# Designing a minibinder for a DinB family protein

The target is a DinB family protein from Planctomycetota.

Target sequence: MTDMDRNLIDLYEDGGRKLVKAIDGLTEADRVSFPVPGTWSINQLVAHLTDCDLVFSDRMKRVIAEEKPTLTGFDESKWVEGLHYQSQSAPDLVALFDLNRRVMTNVLRLLPPEAFARTGTHTDKGVQTVEDILRYAVNHLDHHLKFLYAKREALGKLMW

Starting minibinder: VKFAIFSDNSEETLKFQKLYIRYKKNEITLDEIVKEFDDSFFDKMKNLDSGSDAFFKLLLKAKQ

Backbone model:
């Protein structure tokens, strides 16, 4: 396992704790409010993060276990509305995110080094390696956490 | 208002969130927010309806 892959896996695993902590101290009313007009609620954002993480781990599993699988995308806005993100349980969602990260981390740590270079083809983005998907999952969480923290600040409920 | 106008993924939306927070703290004015964005940002607001957040109506008025 390369030092880069080990670092990505460590960051990936730590993401579960970060998301659980990110909603700490918020009431249900806080999570379903819209503190920044025209943007998602914290509830919708957490649901988006969790569903994306399930999609990312499914893609990695397919690339690891299958031969050059086809990977598909989805429409975020259709999922937010069609899957009723505003009505979901954020505590359940962050617990699922954390558990998904822990289970997938165990798979990733058992891989031989060459497995991180295995490929699948995303219908819109083209060829992706296991390492590409892992890196994107790490960056995707960290990016959206900035939006979550801004919503906490708008509520007057920064963690710091 | 329940409809998202912005992508909660873009750097432009993150910028808007931070400026909105400063406005709510009385650190900047609506005119100062208007100066931070180009016409394409404001084009997203041209189809506001009666359920749209009052802040956007104020922001468009300040742009004029």
């Amino acid at each position: 396992m390369t030092d880069m892959d080990r670092n990505l896996i460590d960051l990936y695993e730590d993401g579960g704790r970060k998301l659980v902590k990110a909603i700490d101290g918020l009431t249900e009313a806080d999570r379903v409010s819209f503190p920044v007009p025209g943007t998602w609620s914290i509830n919708q954002l957490v649901a988006h993060l969790t569903d994306c993480d399930l999609v990312f781990s499914d893609r990695m599993k397919r690339v690891i276990a299958e031969e050059k699988p086809t990977l598909t995308g989805f429409d975020e806005s259709k999922w937010v509305e069609g899957l009723h993100y505003q009505s979901q349980s954020a505590p359940d969602l962050v617990a699922l995110f954390d558990l998904n990260r822990r289970v997938m981390t165990n798979v990733l740590r058992l891989l031989p080094p060459e497995a991180f270079a295995r490929t699948g083809t995303h219908t819109d983005k083209g060829v992706q390696t296991v390492e590409d998907i892992l890196r994107y999952a790490v960056n995707h969480l960290d990016h959206h956490l900035k939006f979550l923290y801004a919503k906490r600040e708008a509520l007057g409920k920064l963690m710091w | 208002v329940k409809f998202a106008i912005f992508s909660d993924n873009s750097e432009e939306t993150l910028k808007f969130q931070k400026l909105y927070i400063r406005y709510k703290k009385n650190e900047i004015t609506l005119d100062e927010i208007v100066k931070e964005f180009d016409d394409s940002f404001f084009d997203k607001m041209k189809n506001l309806d009666s359920g749209s957040d009052a802040f956007f109506k104020l922001l468009l008025k300040a742009k004029q």

All structures and binding effects described here are computed, not measured.

## The loop and helix 1 around the target's V36 and G38

The first design combines I5→E and E11→M. Binder I5, in the loop before helix 1, packs against the target's G38 and shares a backbone hydrogen bond with it, while E11, in helix 1, only grazes the target's H143. Predicted affinity falls sharply. E5 keeps the hydrogen bond but loses the packing, and M11 remains peripheral. A charge may suit position 5 poorly, though either edit could be responsible.

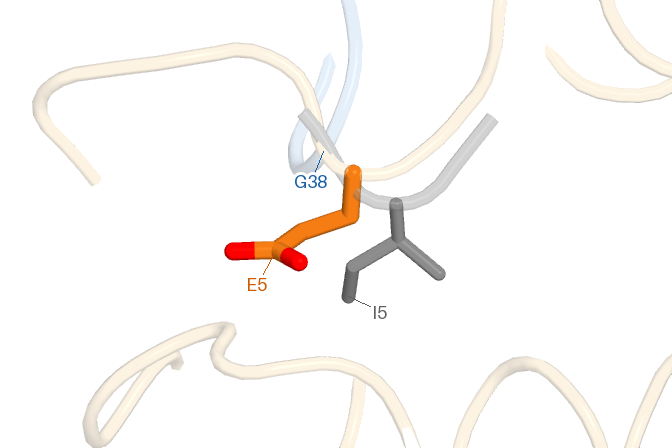
I5→E beside the target's G38, with the old side chain gray, the new one orange and target residues blue. These views use one predicted model apiece and draw its polar contacts as dashes; the text follows the consensus of the predictions, so the two can differ.

The next design pairs Q17→G with D53→E. Q17, in helix 1, lies against the target's V36 and A150 and hydrogen-bonds to its K151; loop residue D53 rests on the target's P37. The modelled interaction gets weaker. E53 preserves its contact, but G17 scarcely reaches V36. Glycine, which removes the side chain and tends to destabilize helices, is the likelier cause.

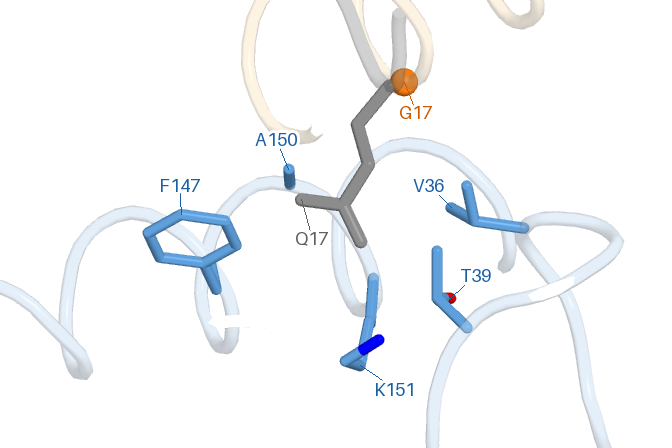
Q17→G among the target's V36, T39, F147, A150 and K151.

F16→L and I21→V both alter helix 1, where F16 contacts the target's V36 and I21 its A150, E153 and A154. This design is predicted to bind more weakly. L16 finds no stable contact and V21 loses A150, so the smaller side chains probably fall short of the surface, although their effects cannot be separated.

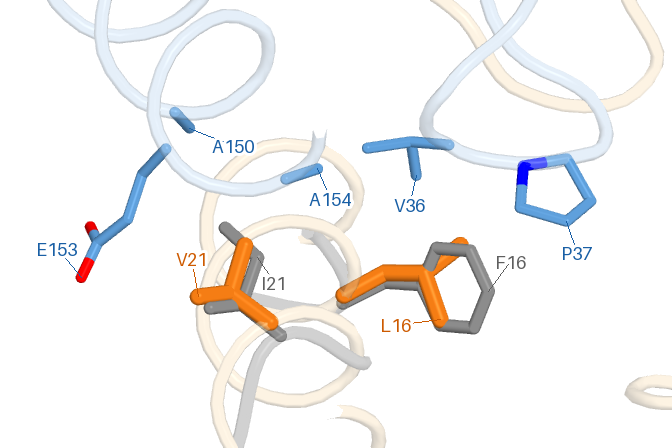
I21→V and F16→L with the target's V36, P37, A150, E153 and A154.

## Around the target's F147

S10→D replaces a loop serine that just brushes the target's F147. Predicted affinity is essentially unchanged, and the edit is not kept. D10 only skims the target's H143 and F147, as befits a position at the margin.

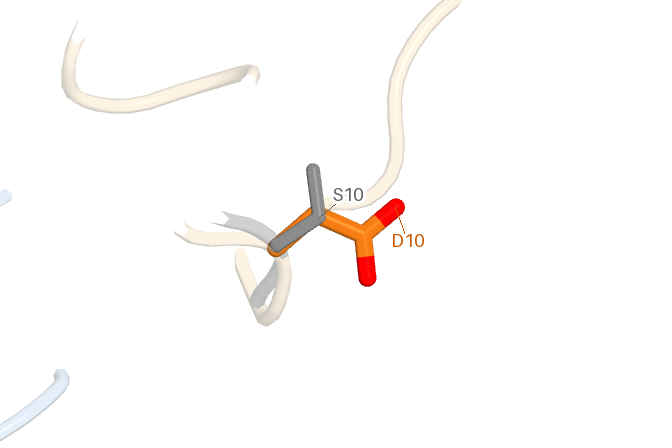
S10→D, with no target residue near enough to be drawn.

Q17→I replaces the glutamine that touches the target's V36 and A150 and hydrogen-bonds to its K151. The edit is predicted to strengthen binding, and the result becomes the working design. I17 gives up the hydrogen bond and packs against the target's V36, T39 and F147, while binder F6, S7 and F16 also gain packing. This largely nonpolar patch appears to value a branched hydrocarbon above a polar amide.

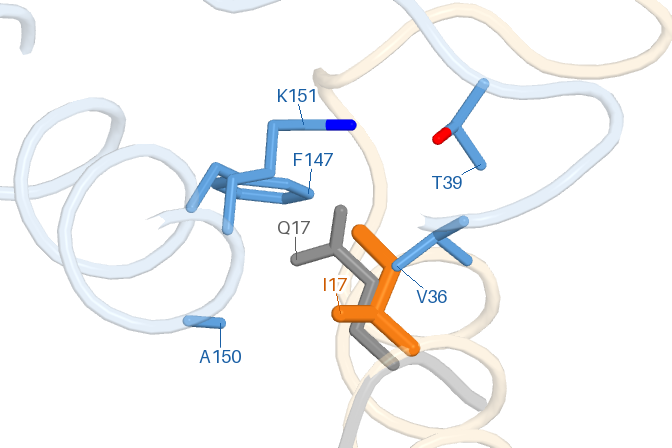
Q17→I among the target's V36, T39, F147, A150 and K151.

## Along the target's P37 to W40 loop

F3→L changes a residue near the binder's N-terminus that has only glancing contact with the target's G38. The predicted effect is neutral, so F3 stays. L3 is just as loosely engaged, now near the target's E81, suggesting that this side chain contributes little.

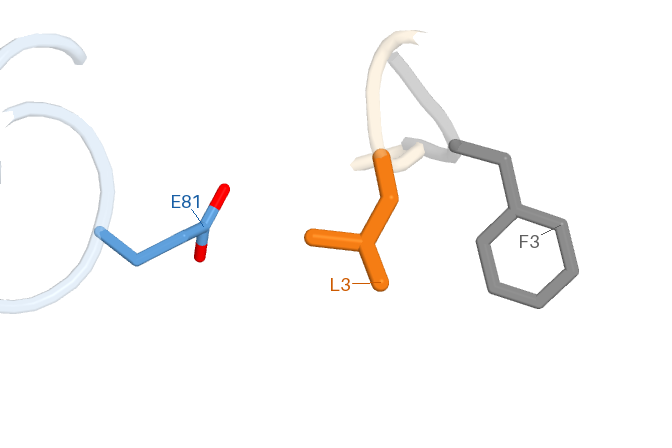
F3→L near the target's E81.

T13→V and F56→Y come together. T13, in helix 1, sits on the target's F147, and F56, in helix 4, covers its P37 and G38. Predicted affinity rises, and both edits join I17 in the working design. V13 keeps the F147 contact, offering the ring a methyl in place of a hydroxyl. Y56 retains its packing and adds a hydrogen bond to the backbone of P37. Either could explain the gain, which comes despite some lost contacts, including that of binder F16 with the target's V36.

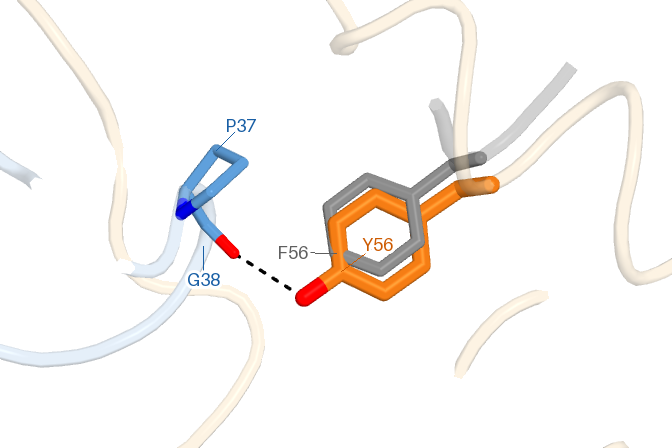
F56→Y against the target's P37 and G38.

A4→E lengthens a loop residue that lightly touches the target's G38 and W40. The modelled interaction stays about as strong, and A4 is retained. E4 packs on W40 and hydrogen-bonds to the target's S77; the contacts do not explain why this brings no gain.

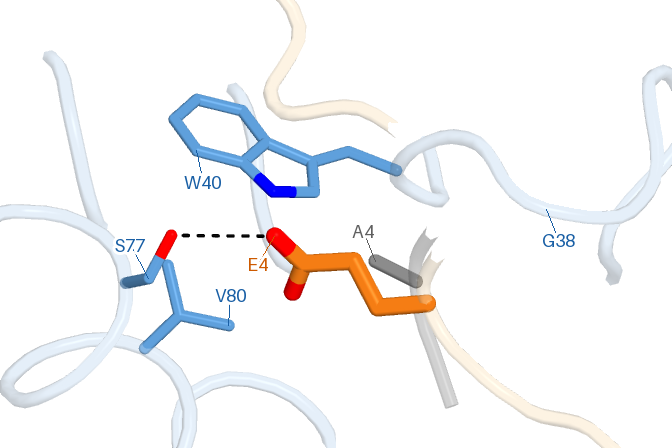
A4→E near the target's G38, W40, S77 and V80.

F6→L edits a loop residue that packs on the target's T39 and forms a backbone hydrogen bond with its G38. The predicted effect is negative. L6 keeps both interactions and also packs on G38, but binder I5 and Y56 lose their packing there. The aromatic ring may help to position those residues.

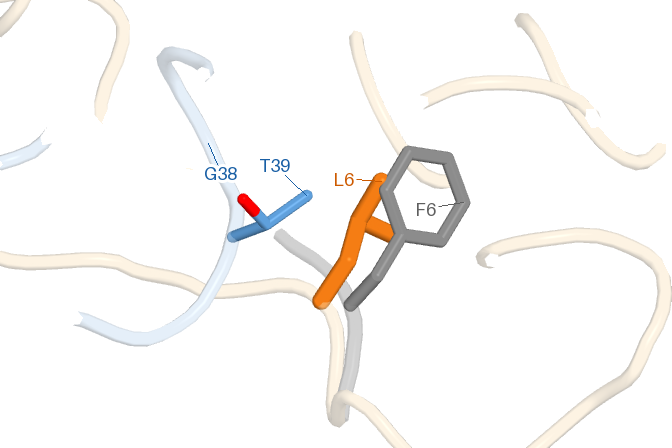
F6→L beside the target's G38 and T39.

Another design joins I5→F with S7→P. I5 has its packing and backbone bond to the target's G38, while S7, in the same binder loop, lies on the target's W40 and hydrogen-bonds to its S77. Predicted affinity falls. F5 loses the backbone bond and almost all contact with G38, and P7 keeps W40 but loses S77. A bulky ring or a rigid proline could each distort the loop.

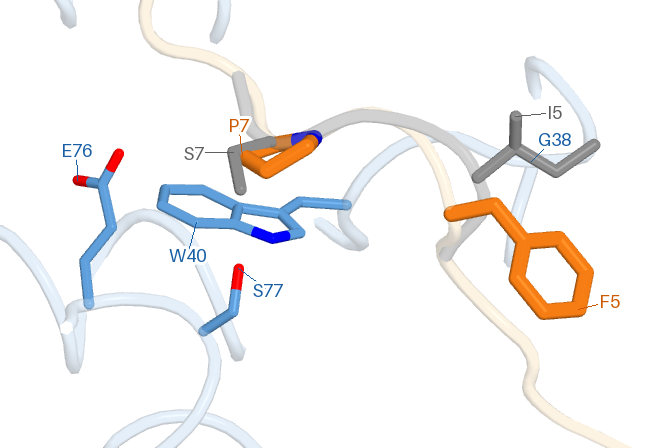
S7→P and I5→F with the target's G38, W40, E76 and S77.

F16→Y adds a hydroxyl to a helix 1 residue that now only brushes the target's V36 and T39. The design is predicted to bind more weakly. Y16 packs on both and hydrogen-bonds to the backbone of the target's P37, while binder D53 loses its P37 contact. The hydroxyl may crowd a spot that Y56 already serves, so an extra hydrogen bond need not help.

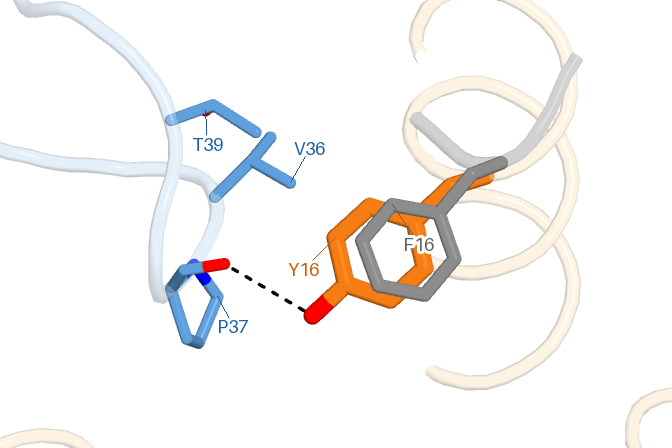
F16→Y near the target's V36, P37 and T39.

S7→P and F16→Y are then combined, replacing the serine that meets the target's W40 and S77 and the phenylalanine at the edge of its V36 and T39. The modelled interaction gets much weaker. P7 again lacks the S77 bond, and Y16 bonds to the target's P37 backbone while Y56 ceases to, consistent with competition between the tyrosines. Since the loss exceeds that of F16→Y alone, proline probably carries its own cost.

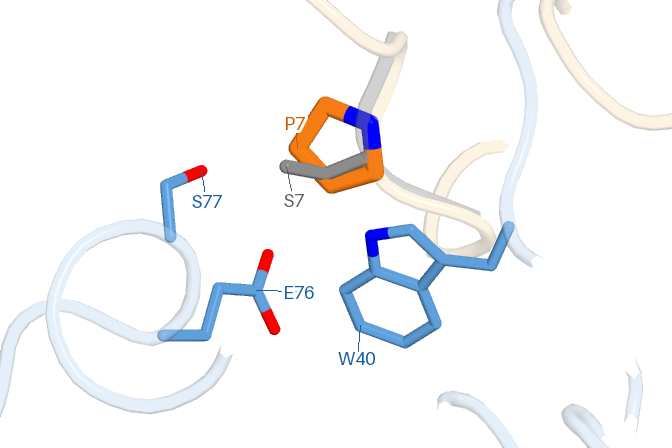
S7→P near the target's W40, E76 and S77.

## Helix 1 and the target's K146 to K151 stretch

S7→P next accompanies I17→M. S7 contacts the target's W40 and S77, and I17 now packs against its V36, T39, F147 and K151. The predicted effect is strongly negative. M17 keeps all four partners and adds the target's A150, but P7 loses the S77 bond and binder F6 loses the target's T39. A disturbed loop is a plausible cause, though flexible methionine may also fit less snugly than isoleucine.

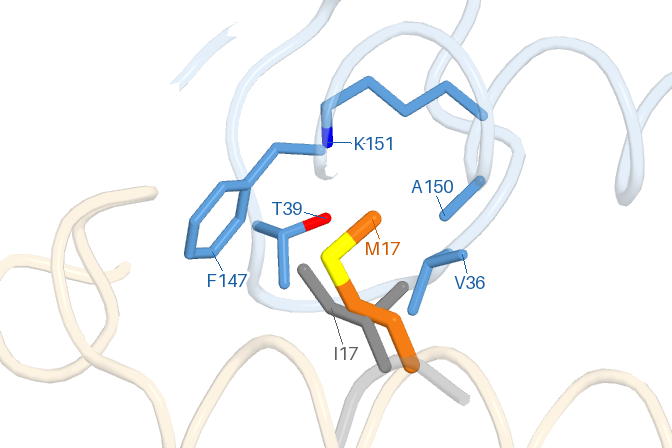
I17→M among the target's V36, T39, F147, A150 and K151.

L14→I changes the shape of a helix 1 side chain that packs on the target's K146 and F147. Predicted affinity falls steeply. I14 holds F147 but loses K146, and binder F6 comes off the target's T39. Isoleucine branches nearer the backbone than leucine and probably cannot span both partners, despite its equal size.

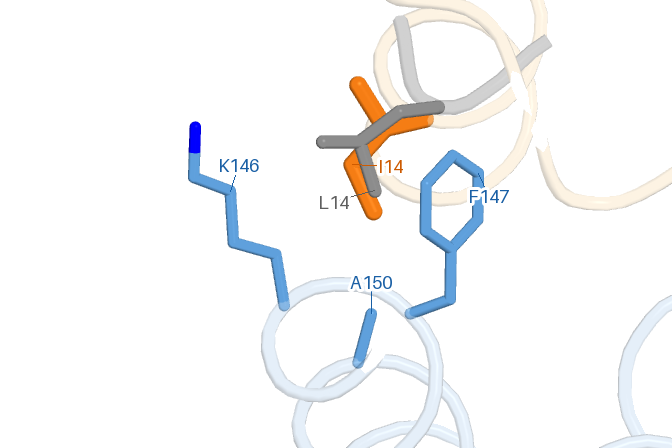
L14→I beside the target's K146, F147 and A150.

## Around the target's W40 and S77

S7→Y and D8→M replace adjacent loop residues. S7 meets the target's W40 and S77. D8 packs on the target's W40, L45 and F147, makes hydrogen bonds involving the backbone with W40 and H144, and forms a salt bridge with K151. This design is predicted to bind far more weakly. It cannot be placed reliably on the target, so its contacts are unknown. Methionine cannot reproduce aspartate's charged interactions, but the bulky tyrosine may share the blame.

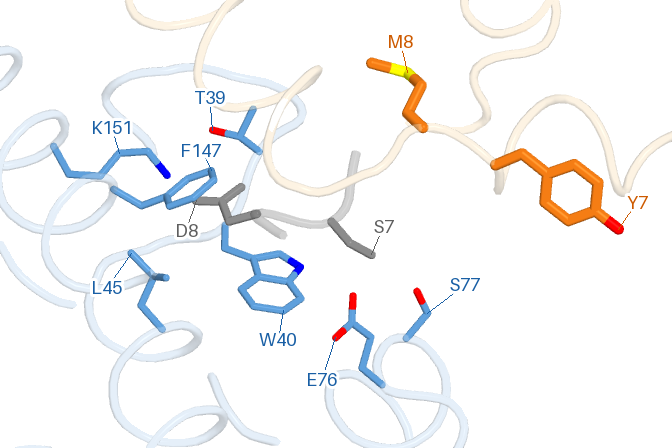
D8→M and S7→Y laid onto the earlier design's pose, near the target's T39, W40, L45, E76, S77, F147 and K151.

S7→R alone replaces the serine that lies on the target's W40 and bonds to its S77. The edit is predicted to weaken binding greatly. R7 still packs on W40 but loses the hydrogen bond, and forms no salt bridge with the target's nearby D75 or E76. Together with the proline and tyrosine designs, this suggests a site suited to a small hydroxyl-bearing residue.

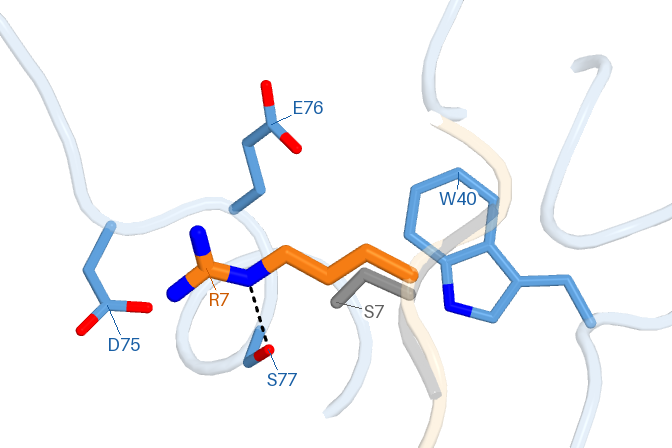
S7→R near the target's W40, D75, E76 and S77.

## The complete interface

The best design overall carries T13→V, Q17→I and F56→Y. It is predicted to bind more tightly than the starting minibinder, and its interface is modelled with confidence.

Final sequence: VKFAIFSDNSEEVLKFIKLYIRYKKNEITLDEIVKEFDDSFFDKMKNLDSGSDAFYKLLLKAKQ

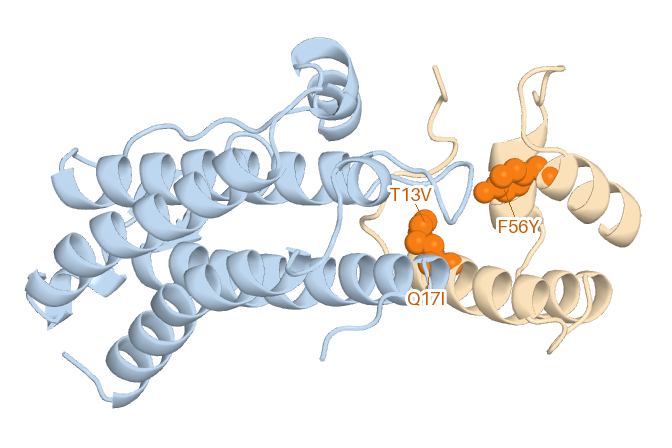
The final complex, with the target pale blue, the binder pale orange and side chains that differ from the start as orange spheres.

The predictions favor a binder loop that follows the target's G38 to W40, with I5 and F6 bonding to the G38 backbone, a small S7 reaching S77, and an acidic D8 pairing with K151. On helix 1 they favor nonpolar side chains of the right shape: isoleucine at 17 against the target's V36, T39 and F147, and leucine at 14 across its K146 and F147. I21 covers the target's A150 to A154, and K25 pairs with its E153. V13 on the target's F147 and Y56 on its P37 are favored as a pair, while binder positions 3, 4 and 10 tolerate the edits tried.

Single edits argue against leucine at 6, arginine at 7, isoleucine at 14 and tyrosine at 16 alongside Y56. Combined edits, less conclusively, argue against replacing I5 or D8, placing proline at 7, or shortening the side chains at 16, 17 and 21.